Fitting a minibinder to a helix and its neighbouring loops

How do you grip a surface where greasy side chains, charges and bare backbone lie side by side? Covering the greasy parts pays, but a polar group stripped of water needs a new partner. That was the problem posed by a dinitrogenase iron-molybdenum cofactor biosynthesis domain-containing protein from Spirochaetota. Every structure and every verdict on binding here came from computation, not experiment.

The target sequence: MKVCLPLIDNNELDSRLSNDLLSALFLMFFDTITGNYTIYPKDTLIDKYNSDSIIKSLLNEGLNAIVTPTIKPMALKILHEHKISVLRTHSNSLKENIYMLEHMILTEYTTSEIYENPSCTSNCNKCSSQSCK

The starting minibinder, 89 residues long: PPDDAPLSEAEQEALVRRLLREAGEPVVPEYVAVLLRKLRRWRRRHGEPVTRAVVREIFAHALRIHRRFLRRYYGPDAAERYRRRHHHQ

A model of the two together, with the target as the first chain:
């Protein structure tokens, strides 16, 4: 599975997570099959596809998922329309989130949860339980 | 119990703990919790009961990921360092 994670710096697995794709300065591309990764400046990707948004650029990378602390509803909708899953981070530790990602146990965002309960910020598992049943 | 019989969550945990011991791995509570979360996710995704065969398959895959992660990020002595940080031994 090919996955993208937003970063604010480039220090390998000690890099700090960005709060979202828009605030990111770097992007990690991680392969859950091999455990290999690369880190690019976000502007490099925008320039590669001559696009006006990071979301449009990411649609060209053959991603299966994005792991992010937050995501705006419109961006989530666009990614879902292109079969890209969005996973919520478990913590602010890049290594910890990669460990959980490789085990495939990170919580997924759903479009219906965001639209039906926009205030579900601190206890998303409850919101997921209420809407997934 | 037969390999295709449904397991309760308690039976799943008992089997996971046994498989860790058989593999020569410490029974770390945090890692047992990861394995049980993977089993609950598997059941939710498939809509099927968890059997011994399912537990063994999930365990084998999860153990490969765990060992690769430790080796990649903690070096050649990864198992011993992990045991010292997270064990109850």
């Amino acid at each position: 599975m090919k996955v993208c994670l937003p970063l604010i710096d480039n220090n390998e697995l000690d890099s700090r997570l960005s709060n979202d794709l828009l605030s990111a300065l770097f992007l990690m591309f991680f392969d859950t099959i091999t455990g290999n990764y690369t880190i690019y400046p976000k502007d490099t990707l925008i320039d590669k596809y001559n696009s006006d948004s990071i979301i449009k650029s990411l649609l060209n990378e053959g991603l299966n998922a994005i792991v992010t602390p937050t995501i705006k509803p419109m961006a989530l909708k666009i990614l879902h329309e292109h079969k890209i899953s969005v996973l919520r981070t478990h913590s602010n530790s890049l290594k910890e989130n990669i460990y959980m990602l490789e085990h495939m146990i990170l919580t997924e965002y759903t479009t219906s949860e965001i639209y039906e309960n926009p205030s579900c910020t601190s206890n998303c598992n409850k919101c997921s339980s209420q809407s997934c049943k | 119990p037969p390999d295709d019989a449904p397991l309760s969550e308690a039976e799943q945990e008992a089997l996971v703990r046994r498989l860790l011991r058989e593999a020569g791995e410490p029974v770390v509570p945090e890692y047992v919790a990861v394995l049980l979360r993977k089993l609950r996710r598997w059941r939710r995704r498939h809509g099927e009961p968890v059997t011994r065969a399912v537990v063994r398959e999930i365990f084998a895959h999860a153990l490969r990921i765990h060992r690769r992660f430790l080796r990649r990020y903690y070096g050649p002595d990864a198992a011993e360092r992990y045991r010292r940080r997270h064990h109850h031994q």

The binder's second helix lay against target His103, Met104 and Ile105. Its third crossed target Tyr99 and Glu102 and reached the stretch from Thr32 to Asn36. Each trial altered the best binder so far, which we'll call the working design.

The first trial, A62S/F69L, sharply reduced predicted binding. Binder Ala62 had only grazed target His103, whereas Phe69 had rested on target Lys95 and Tyr99. Leucine may have been a poor replacement for that flat ring, but the variant had no reliable pose to inspect.

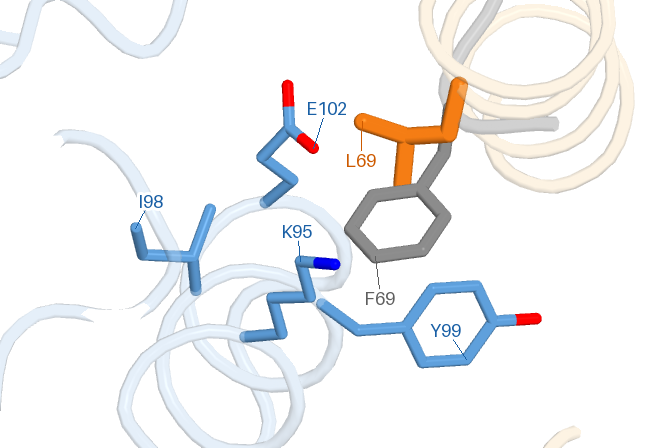
F69L on the earlier pose near target Lys95, Ile98, Tyr99 and Glu102, with the old side chain gray, the new one orange and target residues blue. In every panel, a dashed line is a polar contact in that particular model; the description keeps to bonds found in a majority of the models.

With V34T/R68W/R72E, predicted binding was greatly reduced, and the pose was uncertain. Binder Val34 had covered target His103 and Ile105. Both arginines had hydrogen-bonded to backbone between target Thr32 and Gly35, and Arg68 had paired with target Glu102. Trading them for a bulky ring and an acid plausibly spoiled that polar network.

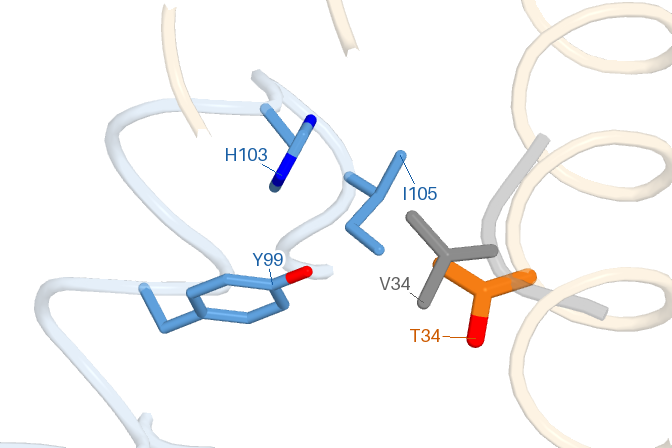
V34T on the earlier pose, beside target Tyr99, His103 and Ile105.

R45S/H66F/F69Y also reduced predicted binding heavily, leaving no trustworthy placement. Binder Arg45 had lacked a lasting contact, but His66 had hydrogen-bonded to target Tyr99, which a phenylalanine side chain cannot do. Tyrosine at 69 also added a hydroxyl that may have lacked a partner.

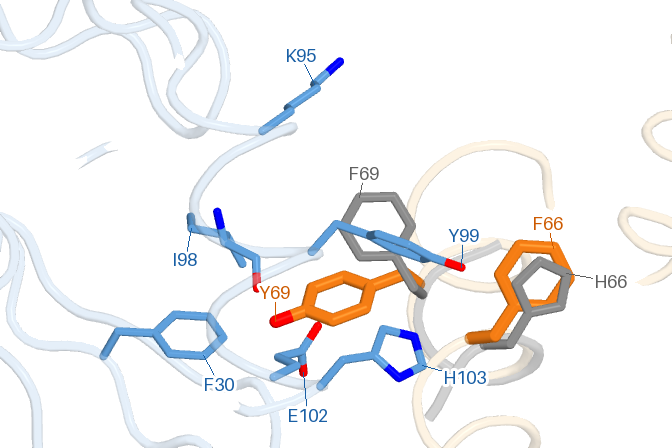
H66F and F69Y on the earlier pose, near target Ile98, Tyr99, Glu102 and His103.

Next came Y31M/R45S/A62R, and predicted binding was much reduced. Binder Tyr31 and Ala62 had only skimmed the target helix. A long arginine at 62 might have crowded target His103, though without a dependable pose that remained a guess.

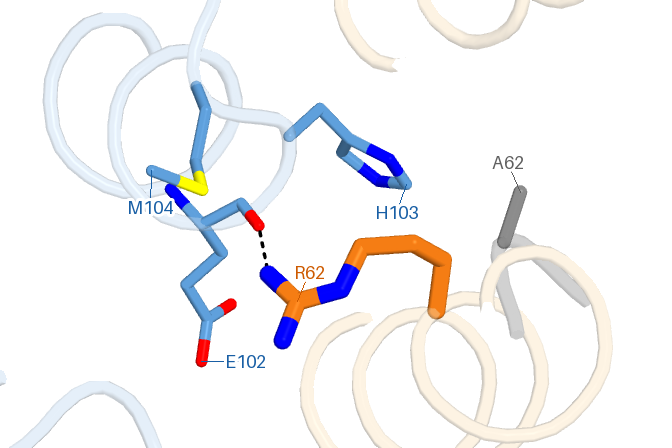
A62R beside target Glu102, His103 and Met104.

E30L/A33L reduced predicted binding. Neither position, both on the binder's second helix, had held a steady contact, and the leucine variant could not be placed with confidence. The contacts offered no explanation.

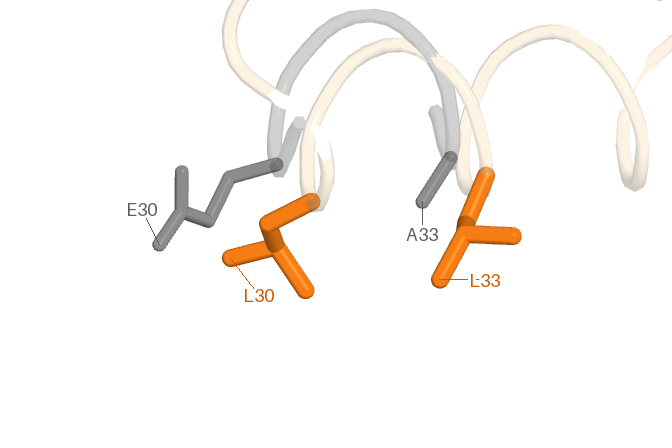
E30L and A33L on the earlier pose, with no target residue near enough to draw.

For R41K/R45M/R72G, predicted binding was steeply reduced, again without a credible pose. Binder Arg41 had hydrogen-bonded to the backbone of target Met104 and Leu106, and Arg72 to that of Thr34 and Gly35. Lysine lacks arginine's broad fan of donors and glycine has no side chain, so both anchors may have suffered.

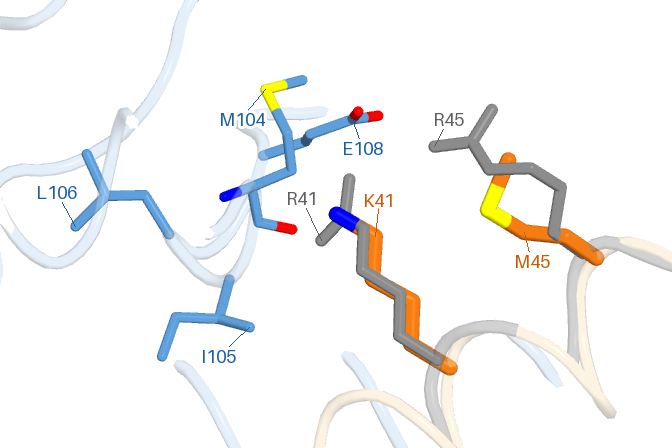
R41K and R45M on the earlier pose, near target Met104, Ile105, Leu106 and Glu108.

Y31F/A33L improved predicted binding and became the working design. Binder Phe31 merely brushed target Tyr99, but Leu33 reached target Met100, which alanine had not done. Binder Val34 also met Met100, and Glu30 settled on Tyr99. The extra nonpolar contact apparently outweighed the loss of hydrogen bonds from binder Arg68 and Arg72 to the backbone of target Ile33 and Thr34.

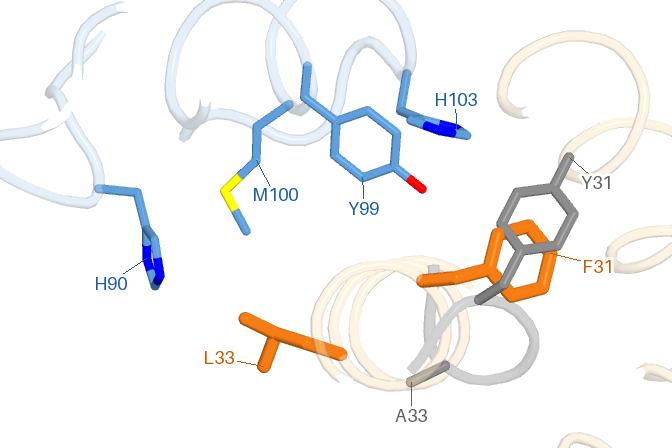
Y31F and A33L with target His90, Tyr99, Met100 and His103.

On that background, E30L/I65T/Y74L improved predicted binding and was carried forward. Where the binder's glutamate had touched only target Tyr99, Leu30 lay across Glu96, Tyr99 and Met100. Binder Thr65 kept isoleucine's contacts with target Glu102 and His103, while position 74 lost a faint touch on Lys95. The pose shifted, and binder Arg37 replaced Val34 against Met100. Notice that these leucines at 30 and 33 had earlier fared worse together, so their value seemed to depend on their surroundings, perhaps including Phe31.

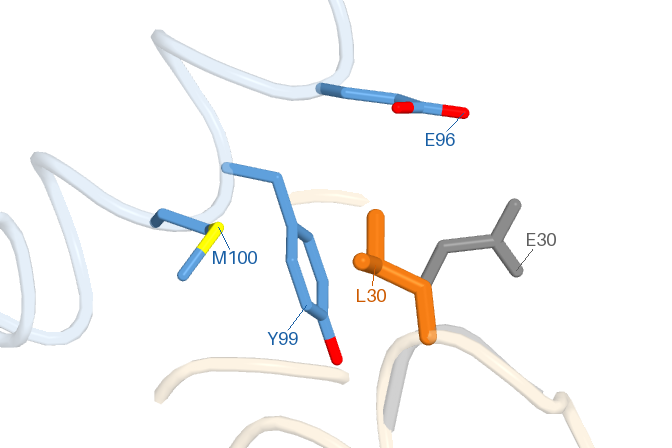
E30L against target Glu96, Tyr99 and Met100, with the old binder laid onto the new pose.

Predicted binding improved with E57A/T65I, which became the new working design. Binder position 57 had no steady contact before or after. The restored Ile65 touched the same target Glu102 and His103, and binder Val34 took back Met100 from Arg37. Isoleucine's larger nonpolar surface may have fitted better, or alanine may have steadied the third helix.

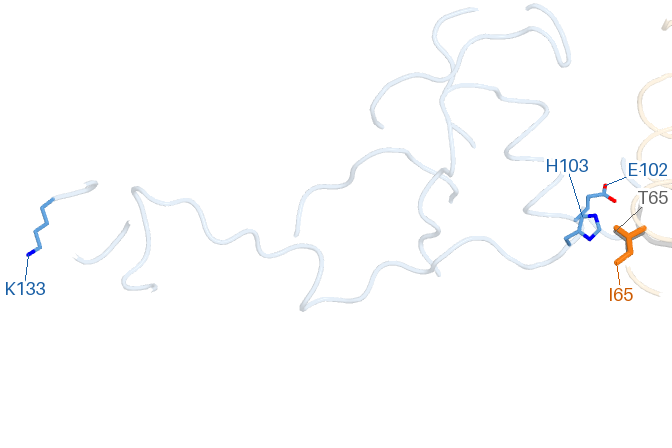
T65I near target Glu102, His103 and Lys133.

D4S/Y82R/R85H improved predicted binding too, and all three substitutions were kept. They sat in the binder's opening loop and fourth helix, and none of the old or new side chains engaged the target consistently. The contacts did not account for this gain.

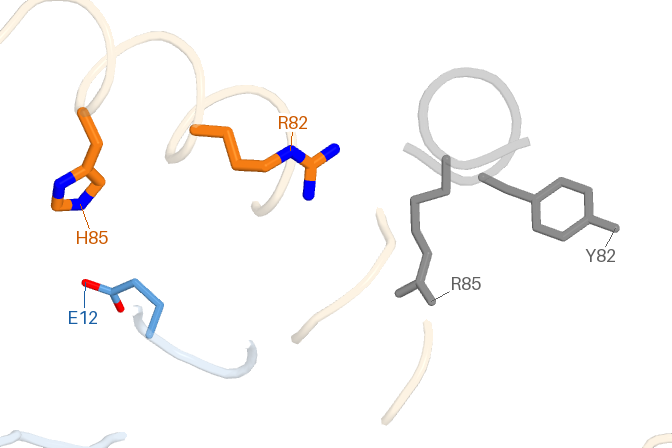
Y82R and R85H with target Glu12, the old binder laid onto the new pose.

R68L/R72G greatly reduced predicted binding. By now the binder's arginines had changed roles: Arg68 hardly reached target Glu102, while Arg72 formed the salt bridge to it and hydrogen-bonded to the backbone of target Ile33. Neither replacement held a contact, the pose moved, and binder Tyr73 lost its own hydrogen bond to Glu102. Removing Arg72 was the likelier cause.

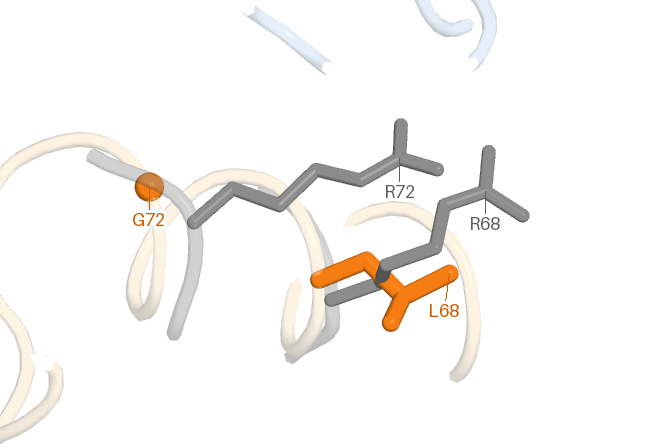
R68L and R72G, with the old binder laid onto the new pose and no target residue close enough to show.

With F69I/R72K, predicted binding was reduced by a wide margin, and no convincing pose emerged. Binder Phe69 had been lying on target Ile98 and Tyr99, where branched isoleucine may have fitted poorly. Lysine kept the charge at 72, but perhaps could not span target Glu102 and Ile33 as arginine had.

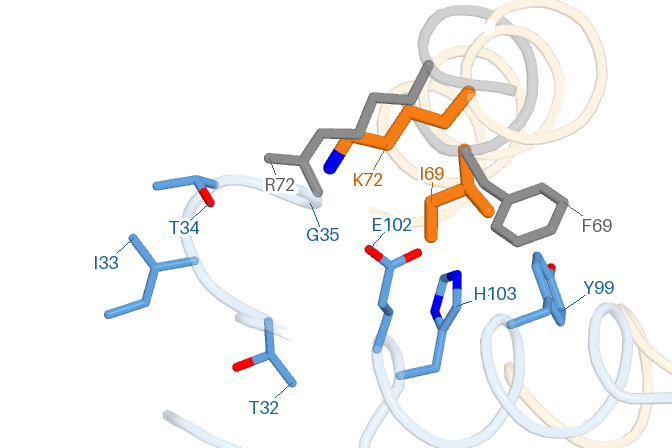
F69I and R72K near target Thr32 to Gly35, Tyr99, Glu102 and His103.

K38R/R41W/R72Y left predicted binding strongly reduced. Binder Lys38 and Arg41 had hydrogen-bonded to the backbone of target His103 and Met104, respectively. Their replacements only leaned on target Ile105, with the tryptophan also touching Leu106. Binder Tyr72 scarcely met target Thr34 and Gly35, and the salt bridge was gone. Bulk apparently could not make up for well-aimed polar bonds.

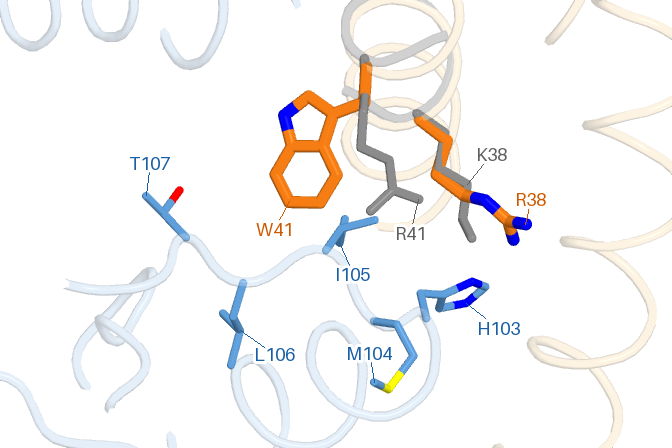
K38R and R41W beside target His103 to Thr107, with the old binder laid onto the new pose.

V28S/R37L/I65R reduced predicted binding, though less severely. Binder position 28, in a loop, stayed clear of the target. Arg37 had covered target Met100 and Ile105, but the shorter leucine reached only Ile105. Binder Arg65 still touched target His103 and gained a hydrogen bond to the backbone of Glu102, which seemingly did not repay the lost packing.

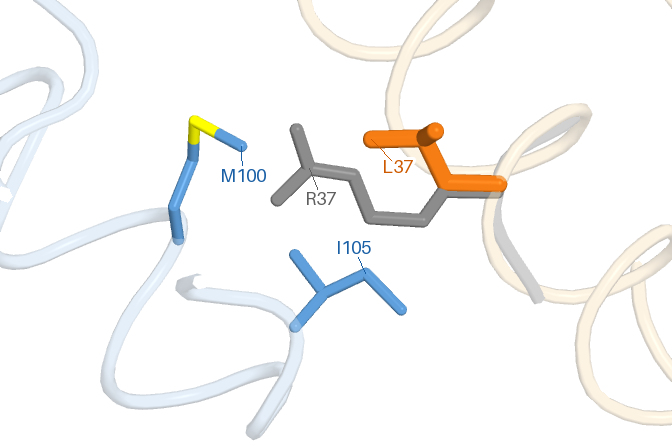
R37L with target Met100 and Ile105, the old binder laid onto the new pose.

Predicted binding was far reduced by V34M/R72Y/Y73H. Binder Met34 kept valine's contacts with target Tyr99, Met100 and His103 but missed Ile105. Tyr72 touched target Gly35 and hydrogen-bonded to Asn36, giving up Glu102 and Ile33. Binder Tyr73 had rested on target Leu13 and Phe30 and hydrogen-bonded to Glu102 and the Gly35 backbone; the smaller histidine retained only Leu13.

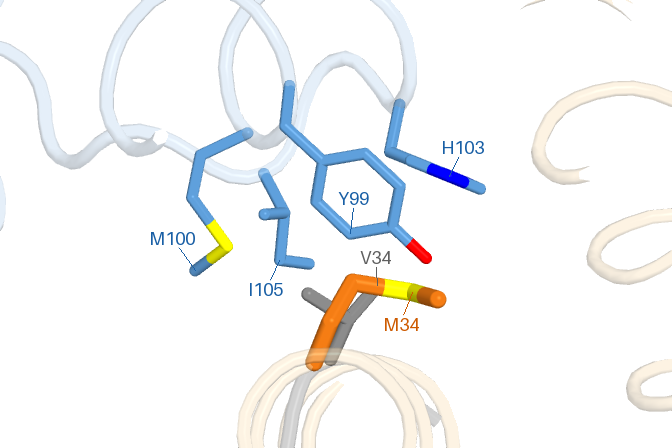
V34M among target Tyr99, Met100, His103 and Ile105.

F31M/R72N markedly reduced predicted binding. Binder Met31 grazed target Tyr99 much as phenylalanine had. Short, neutral Asn72 lost the bonds to target Glu102 and Ile33 and only brushed Thr34 and Gly35, while binder Val34 left Met100. Binder Arg41 and Arg68 gained backbone hydrogen bonds to target Leu106 and Thr32, but these apparently could not compensate.

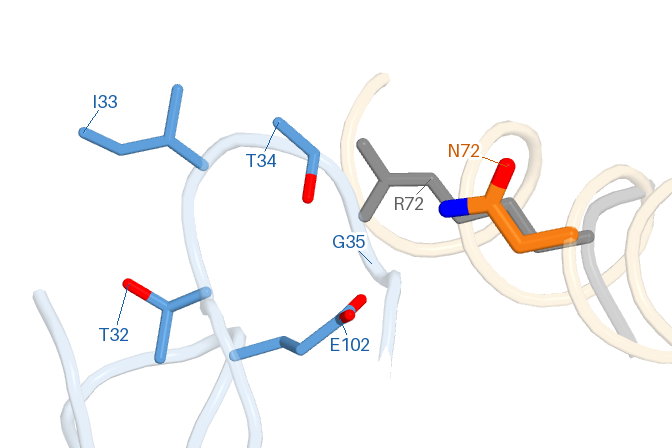
R72N near target Thr32 to Gly35 and Glu102.

The best design overall was therefore the one from the tenth trial, carrying D4S/E30L/Y31F/A33L/E57A/Y74L/Y82R/R85H. Its modelled interface was confident, and its predicted binding was greatly improved over the start.

Its sequence: PPDSAPLSEAEQEALVRRLLREAGEPVVPLFVLVLLRKLRRWRRRHGEPVTRAVVRAIFAHALRIHRRFLRRYLGPDAAERRRRHHHHQ

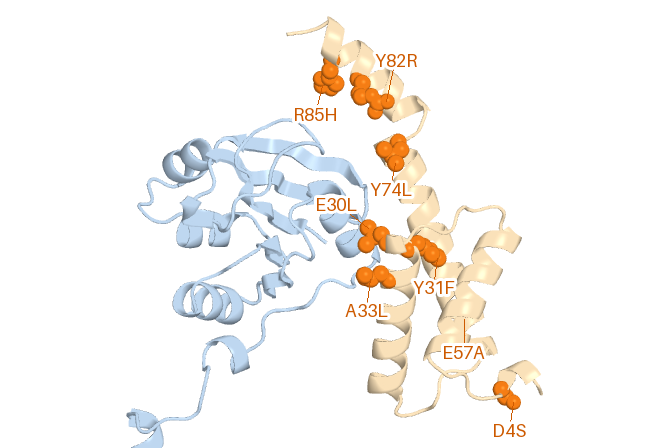
The final complex, with the target pale blue, the binder pale orange and side chains that differ from the start as orange spheres.

So what did this target want? Since substitutions always came in groups, each preference is an inference. The predictions favored nonpolar cover along the target helix: binder Leu30 and Val34 over Tyr99 and Met100, Ile65 on Glu102 and His103, and the Phe69 ring on Ile98 and Tyr99. Binder Leu33 ended up against target His90, and Arg37's long chain lay across Met100 and Ile105.

Around that patch, the predictions favored hydrogen-bonding side chains with the right reach. Binder Lys38 and Arg41 met the backbone of target His103 and Met104, His66 met Tyr99, and Arg72 and Tyr73 tied Glu102 to the backbone at Ile33 and Gly35. The changes to avoid were those that shortened these side chains, traded their polar bonds for bulk, or replaced Phe69. Above all, the predictions favored keeping Arg72, since every variant without it fared far worse.